Scientist: A leucine juts from a helix on our target, a Colicin D C-terminal domain-containing protein from Pseudomonadota, and a nanobody is modelled against it.

The target sequence is MKTKKNTETLTKFKSAIEAHLADASTLPKGTYQREKGSTVFFNSKTNNMVIIGADGKFVSGWKLDPNTPQFKNYLNNGVLQ

The starting nanobody is QVQLQESGGGLVQAGGSLRLSCTTSGFTHKPLKISWFRQAPGEEREFVGAIWVSSGSTYYADSVKGRFTISRDNAKNTFYLQMNSLKTEDTAVYYCAALVLDLLNDGSLKLYQYWGQGTQVTVSS

Numbering sequentially along each chain, what meets that leucine?

Colleague: That is target Leu21, touched by binder Leu32 in CDR1, Trp52 in CDR2 and Leu111 in CDR3. All structures and binding changes here come from a model's predictions, not from measurements.

Scientist: Binder Lys110 in CDR3 rests against target Gly56 and Lys57. What does K110S do?

Colleague: It is predicted to impair binding, and no reliable pose emerges. Serine may be too short to lie along that target loop.

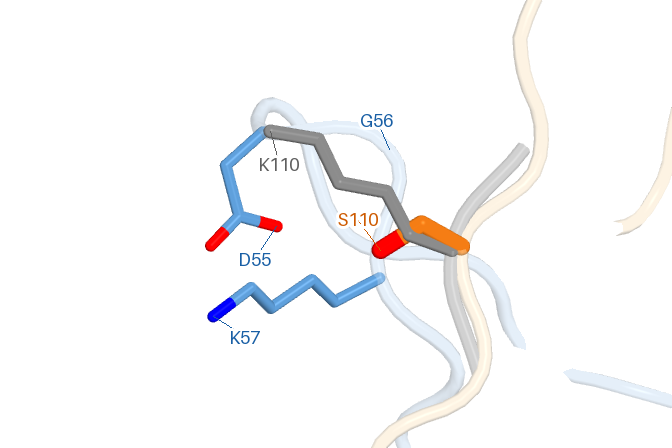
K110S beside target Asp55, Gly56 and Lys57, with the old side chain gray, the new one orange and target residues blue. Dashes in these pictures mark polar contacts in a single prediction; the description keeps to bonds found in a majority of the models.

Scientist: What about L32F with L111P? Leu32 touches target Glu18 and Leu21; Leu111 touches target Leu21 and Ile52 and shares a backbone hydrogen bond with Gly56.

Colleague: The calculation strongly disfavors the pair and cannot place the binder with confidence. Proline cannot donate a backbone hydrogen bond, which may matter, but either substitution could be responsible.

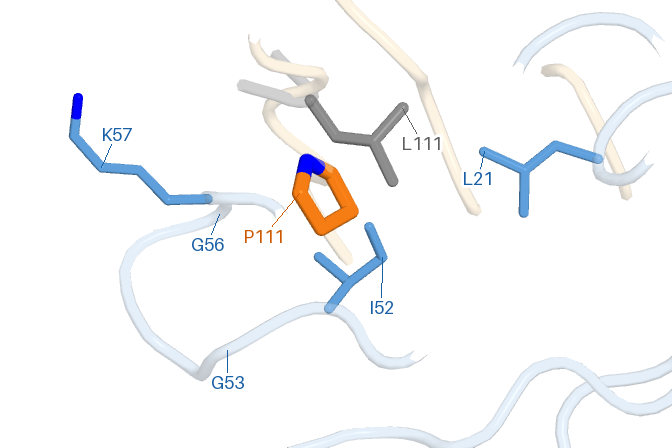
L111P near target Leu21, Ile52 and Gly56.

Scientist: And L99W with D102V, in CDR3? Leu99 has no steady contact, and Asp102 grazes target Lys14.

Colleague: This variant is expected to be a stronger binder and becomes the working design. Trp99 reaches target Phe41, while Val102 still only grazes Lys14. Binder Tyr59 gains target Ala24, and binder Trp52 loses Leu21. Aromatic packing may help, but neither substitution can take sole credit.

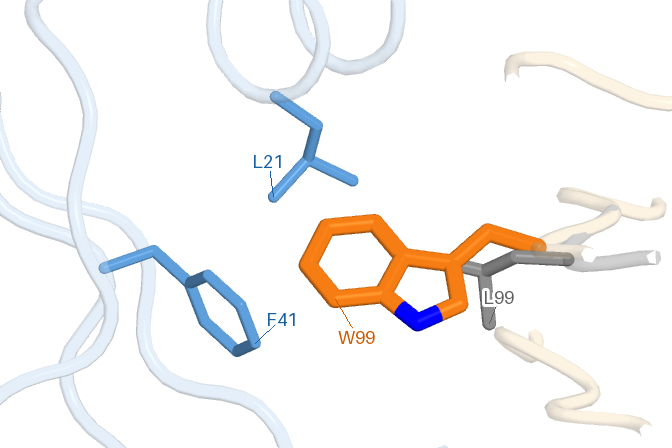
L99W near target Leu21 and Phe41.

Scientist: Binder Trp52 now touches only target Ala22. How does W52R fare?

Colleague: It is predicted to improve binding greatly, and is carried forward. Arg52 keeps the Ala22 contact. Binder Lys33 gains hydrogen bonds to the target backbone at Asp23 and Thr26, and binder Tyr59 reaches target Ser25, though binder Lys110 leaves Lys57. The benefit seems indirect, perhaps a better seating against the loop after the helix.

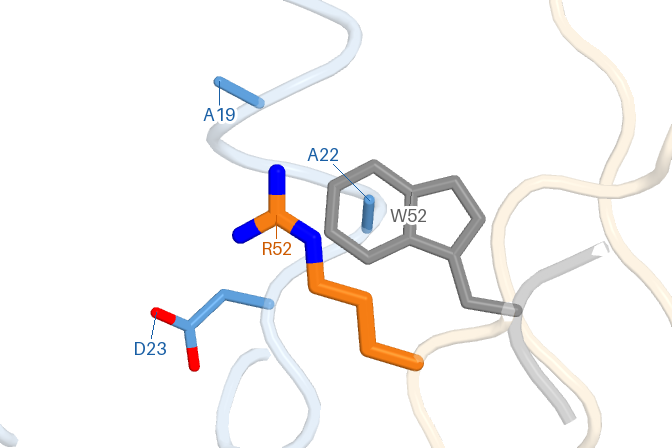
W52R near target Ala19, Ala22 and Asp23.

Scientist: Suppose R52W comes with L109Q. Arg52 touches target Ala22; Leu109 in CDR3 lies against target Phe13, Lys14 and Ile17, with a backbone hydrogen bond to Phe58.

Colleague: A much weaker binder is expected, with no dependable pose. This reverses a favored substitution and puts a polar amide at a largely hydrophobic patch, so both may contribute.

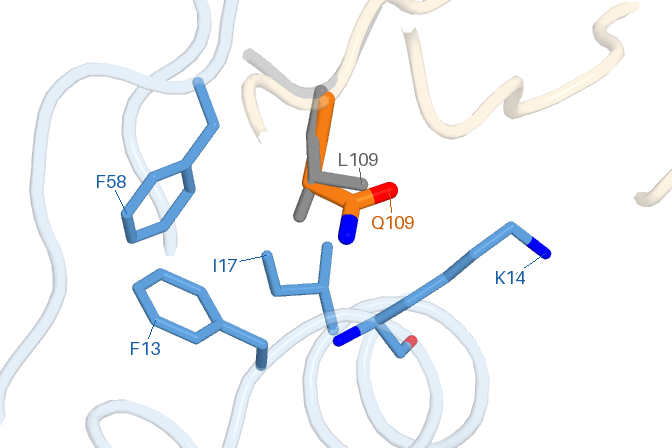
L109Q near target Phe13, Lys14, Ile17 and Phe58.

Scientist: What if L109W, at that same patch, accompanies G107D, where the binder's glycine has no lasting contact?

Colleague: That variant is strongly disfavored. Asp107 finds no steady partner. Trp109 keeps target Phe13, Lys14 and the backbone bond, but trades Ile17 for packing against Phe58. Binder Leu101 also loses Ile17, and binder Lys33 loses Ala22, although Tyr59 gains target Lys45. The bulky indole may displace its neighbors, but this pair alone cannot show that.

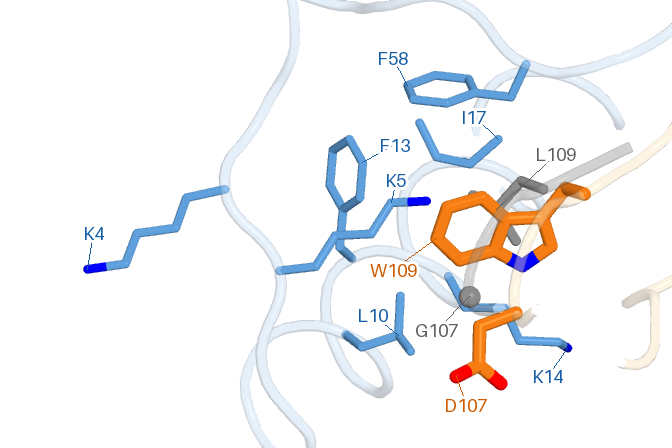
L109W and G107D near target Leu10, Phe13, Lys14, Ile17 and Phe58.

Scientist: In the working design, Trp99 covers target Leu21, Pro28 and Phe41. What happens with W99S?

Colleague: Predicted binding is about the same, and Trp99 stays. Ser99 makes no steady contact, and binder Lys33 loses target Ala22. Apparently the ring's packing is dispensable here.

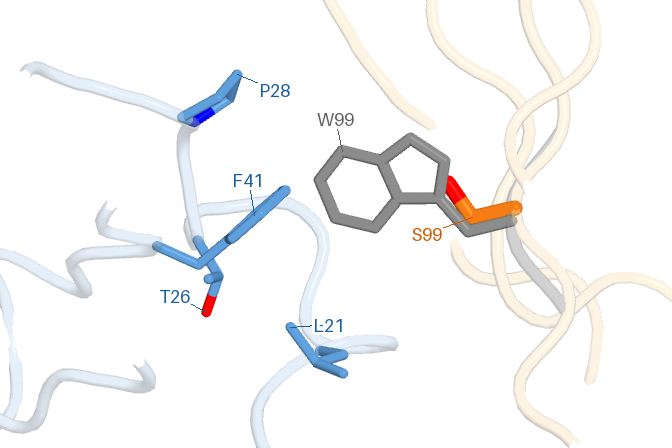
W99S near target Leu21, Pro28 and Phe41.

Scientist: Binder Leu101 in CDR3 sits on the target helix at Ile17, Glu18 and Leu21. What of L101H?

Colleague: It is predicted to impair binding severely, leaving the pose uncertain. A polar ring probably suits Ile17 and Leu21 less well than leucine does.

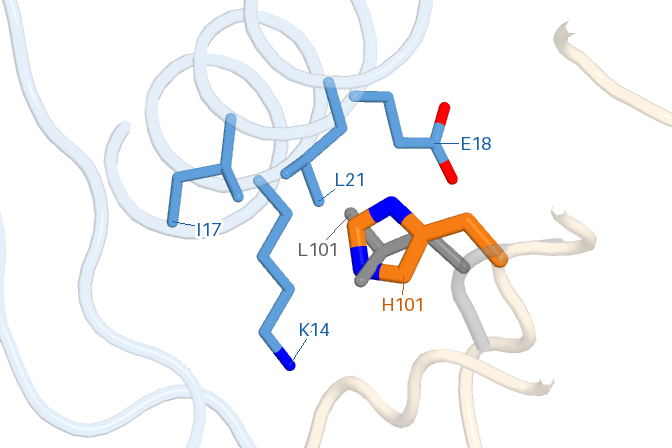
L101H near target Ile17, Glu18 and Leu21.

Scientist: And L111S? Leu111 now touches target Phe41 and Ile52, with its backbone bonded to Gly56.

Colleague: The calculation heavily disfavors it and gives no trustworthy pose. Serine is likely too small and polar to cover those hydrophobic strand residues.

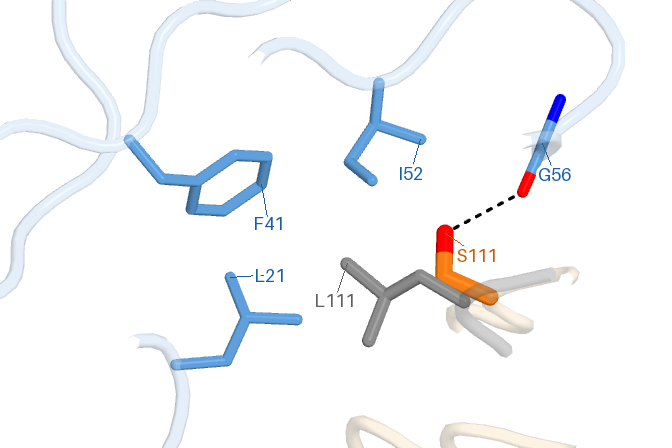
L111S near target Leu21, Phe41, Ile52 and Gly56.

Scientist: Binder Gln113 in CDR3 just brushes target Phe41. How does Q113I compare?

Colleague: It is favored by the calculation and joins the working design. Ile113 packs against Phe41, plausibly because a nonpolar side chain suits that ring. Binder Leu111 regains target Leu21 as Trp99 loses it, and binder Tyr59 reaches target Lys45.

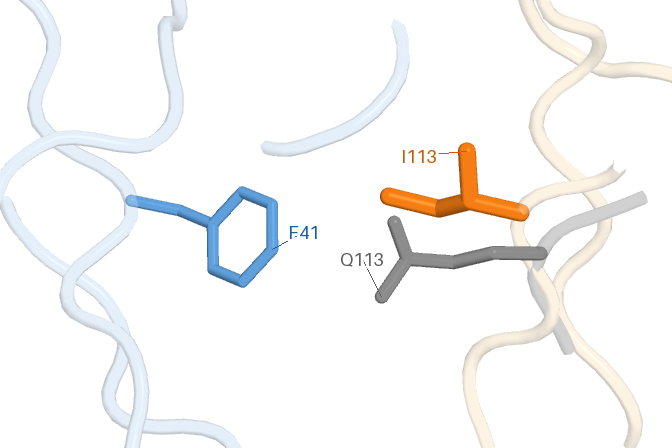
Q113I beside target Phe41.

Scientist: So binder Leu111 touches target Leu21, Phe41 and Ile52. What does L111I do?

Colleague: This variant is expected to be a weaker binder. Ile111 keeps Leu21, Ile52 and the Gly56 bond but misses Phe41. Branching closer to the backbone seems to fit less well.

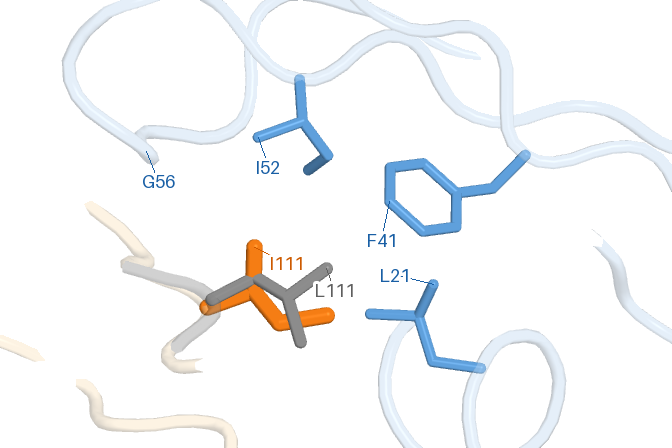
L111I near target Leu21, Phe41, Ile52 and Gly56.

Scientist: And W99Y, with Trp99 currently against target Pro28 and Phe41?

Colleague: The prediction hardly moves, so the working design stands. Tyr99 retains only Phe41, and binder Tyr59 loses target Lys45. Position 99 again looks tolerant.

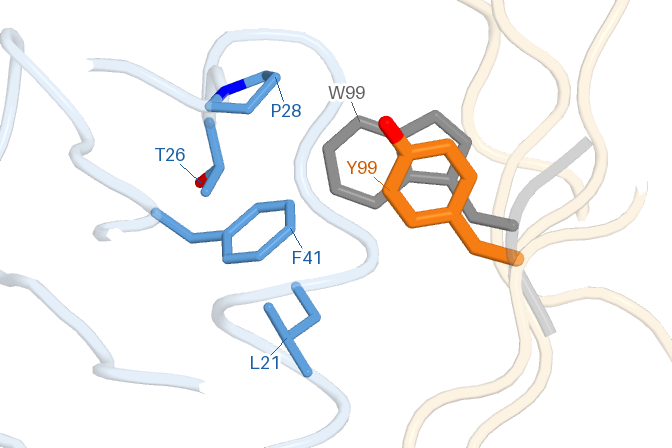
W99Y near target Pro28 and Phe41.

Scientist: How about L111Y, where the leucine meets target Leu21, Phe41 and Ile52?

Colleague: It is predicted to impair binding sharply. Yet Tyr111 keeps those contacts and the Gly56 bond, while binder Asp106 loses its salt bridge to target Lys57. The larger ring may strain CDR3, but the contacts don't fully explain so large a drop.

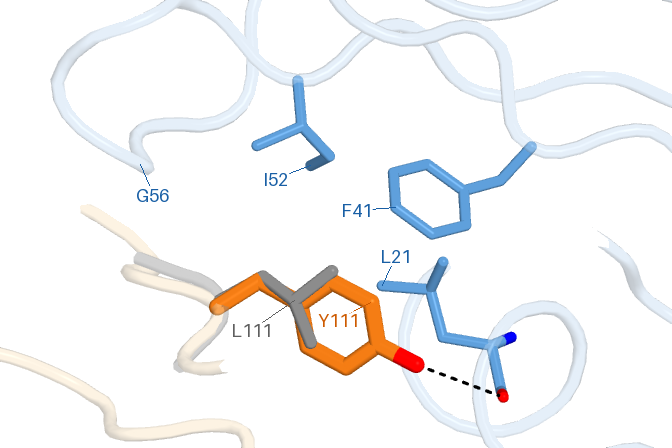
L111Y near target Leu21, Phe41, Ile52 and Gly56.

Scientist: Take L101Y with L109D. Leu101 touches target Ile17, Glu18 and Leu21, and Leu109 touches target Phe13, Lys14 and Ile17.

Colleague: Together they are disfavored. Tyr101 keeps the same partners. Asp109 keeps the Phe58 backbone bond but swaps its packing for a salt bridge to Lys14. Binder Gly107 and Lys110 gain hydrogen bonds to target Lys14 and Asp55 respectively, while binder Leu103 loses Lys14. The polar contacts may only partly repay the lost packing, though the two substitutions' effects cannot be separated.

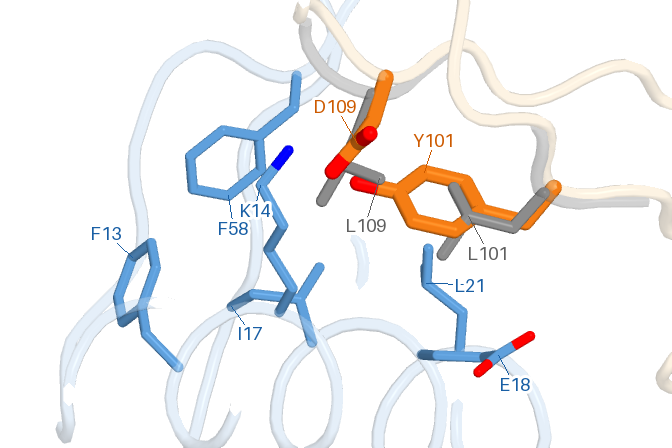
L109D and L101Y near target Phe13, Lys14, Ile17, Glu18 and Leu21.

Scientist: What does W99F do at the tryptophan's contact with target Pro28 and Phe41?

Colleague: Expected binding is essentially unchanged, and Trp99 remains. Phe99 touches Phe41 alone. Binder Tyr59, Leu111 and Ile113 lose target Lys45, Leu21 and Phe41 respectively, so individual contacts are evidently an imperfect guide.

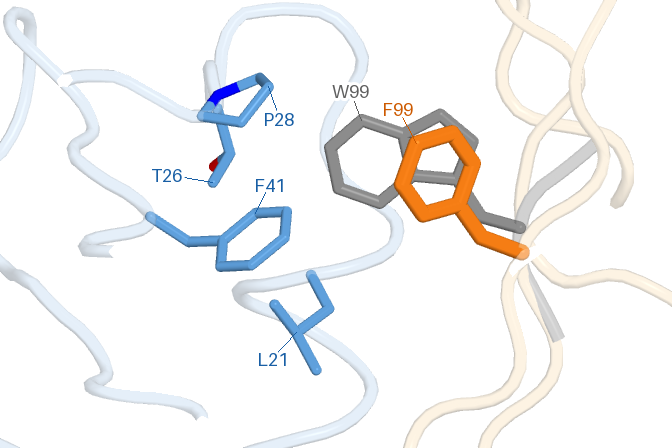
W99F near target Pro28 and Phe41.

Scientist: And G107D by itself, where the glycine has no steady partner?

Colleague: The calculation is indifferent, so glycine stays. Asp107 forms a salt bridge with target Lys2 and touches Leu10, to no apparent benefit. This suggests L109W drove the earlier pair's decline, although that variant lacked Q113I.

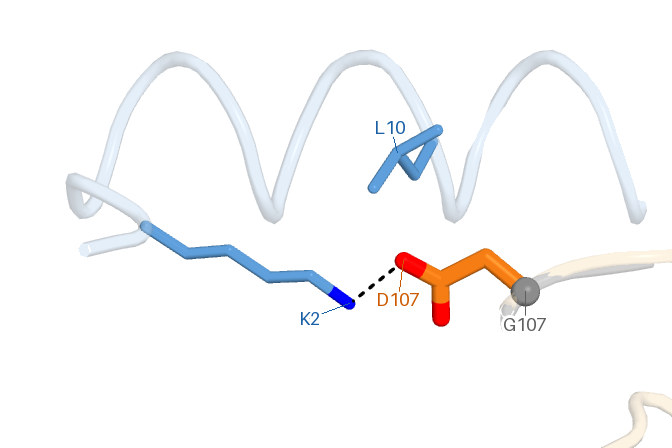
G107D near target Lys2 and Leu10.

Scientist: What about L101K, replacing the leucine on target Ile17, Glu18 and Leu21?

Colleague: A weaker binder is predicted. Lys101 touches Glu18 and forms a salt bridge with it, but gives up Ile17 and Leu21. Binder Leu103 and Leu109 lose target Lys14, and binder Asp106 loses its salt bridge. In exchange, Leu109 touches target Phe58, and the binder's Gly107 and Lys110 hydrogen bonds reappear. Charge pairing apparently cannot replace the hydrophobic cover.

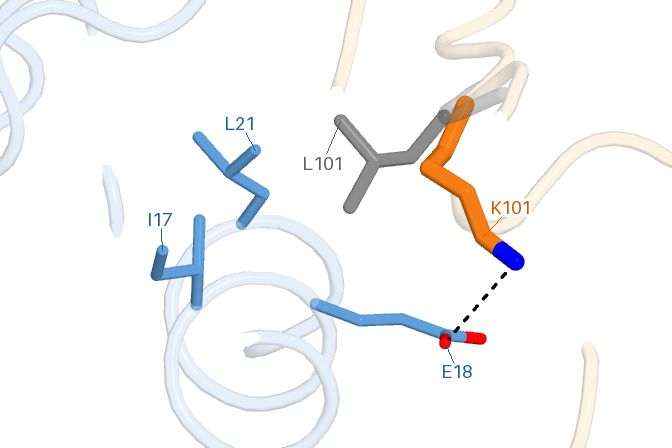
L101K near target Ile17, Glu18 and Leu21.

Scientist: Which variant ranks highest overall?

Colleague: The one carrying W52R, L99W, D102V and Q113I. It is expected to be a much stronger binder than the start, and its interface is modelled with confidence.

Its sequence is QVQLQESGGGLVQAGGSLRLSCTTSGFTHKPLKISWFRQAPGEEREFVGAIRVSSGSTYYADSVKGRFTISRDNAKNTFYLQMNSLKTEDTAVYYCAAWVLVLLNDGSLKLYIYWGQGTQVTVSS

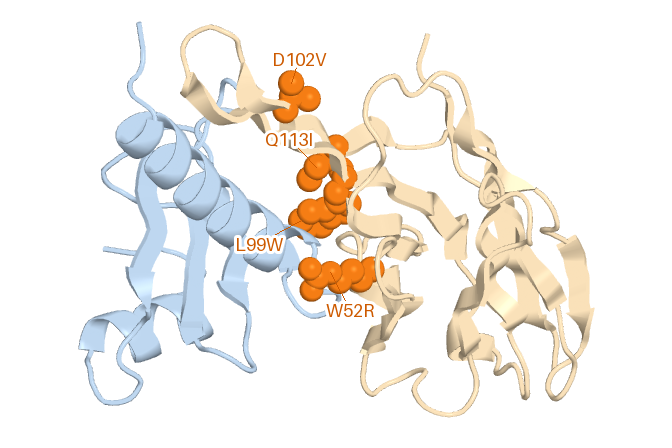
The whole final complex, with the target pale blue, the binder pale orange and side chains that differ from the start as orange spheres.

Scientist: What does this target want from a binder?

Colleague: The predictions favor CDR3 leucines at 101 and 109 along the target helix, and at 111 against target Leu21, Phe41 and Ile52, with backbone hydrogen bonds to target Gly56 and Phe58. They prefer lysine to serine at binder position 110, nonpolar isoleucine to glutamine at 113, and arginine to tryptophan at 52, with binder Lys33 bonding to the target backbone. Binder position 99 accepts serine or an aromatic ring, and 107 accepts aspartate. The predictions argue against making those three leucines polar or bulkier, changing the branching at 111, or trading hydrophobic packing for a salt bridge.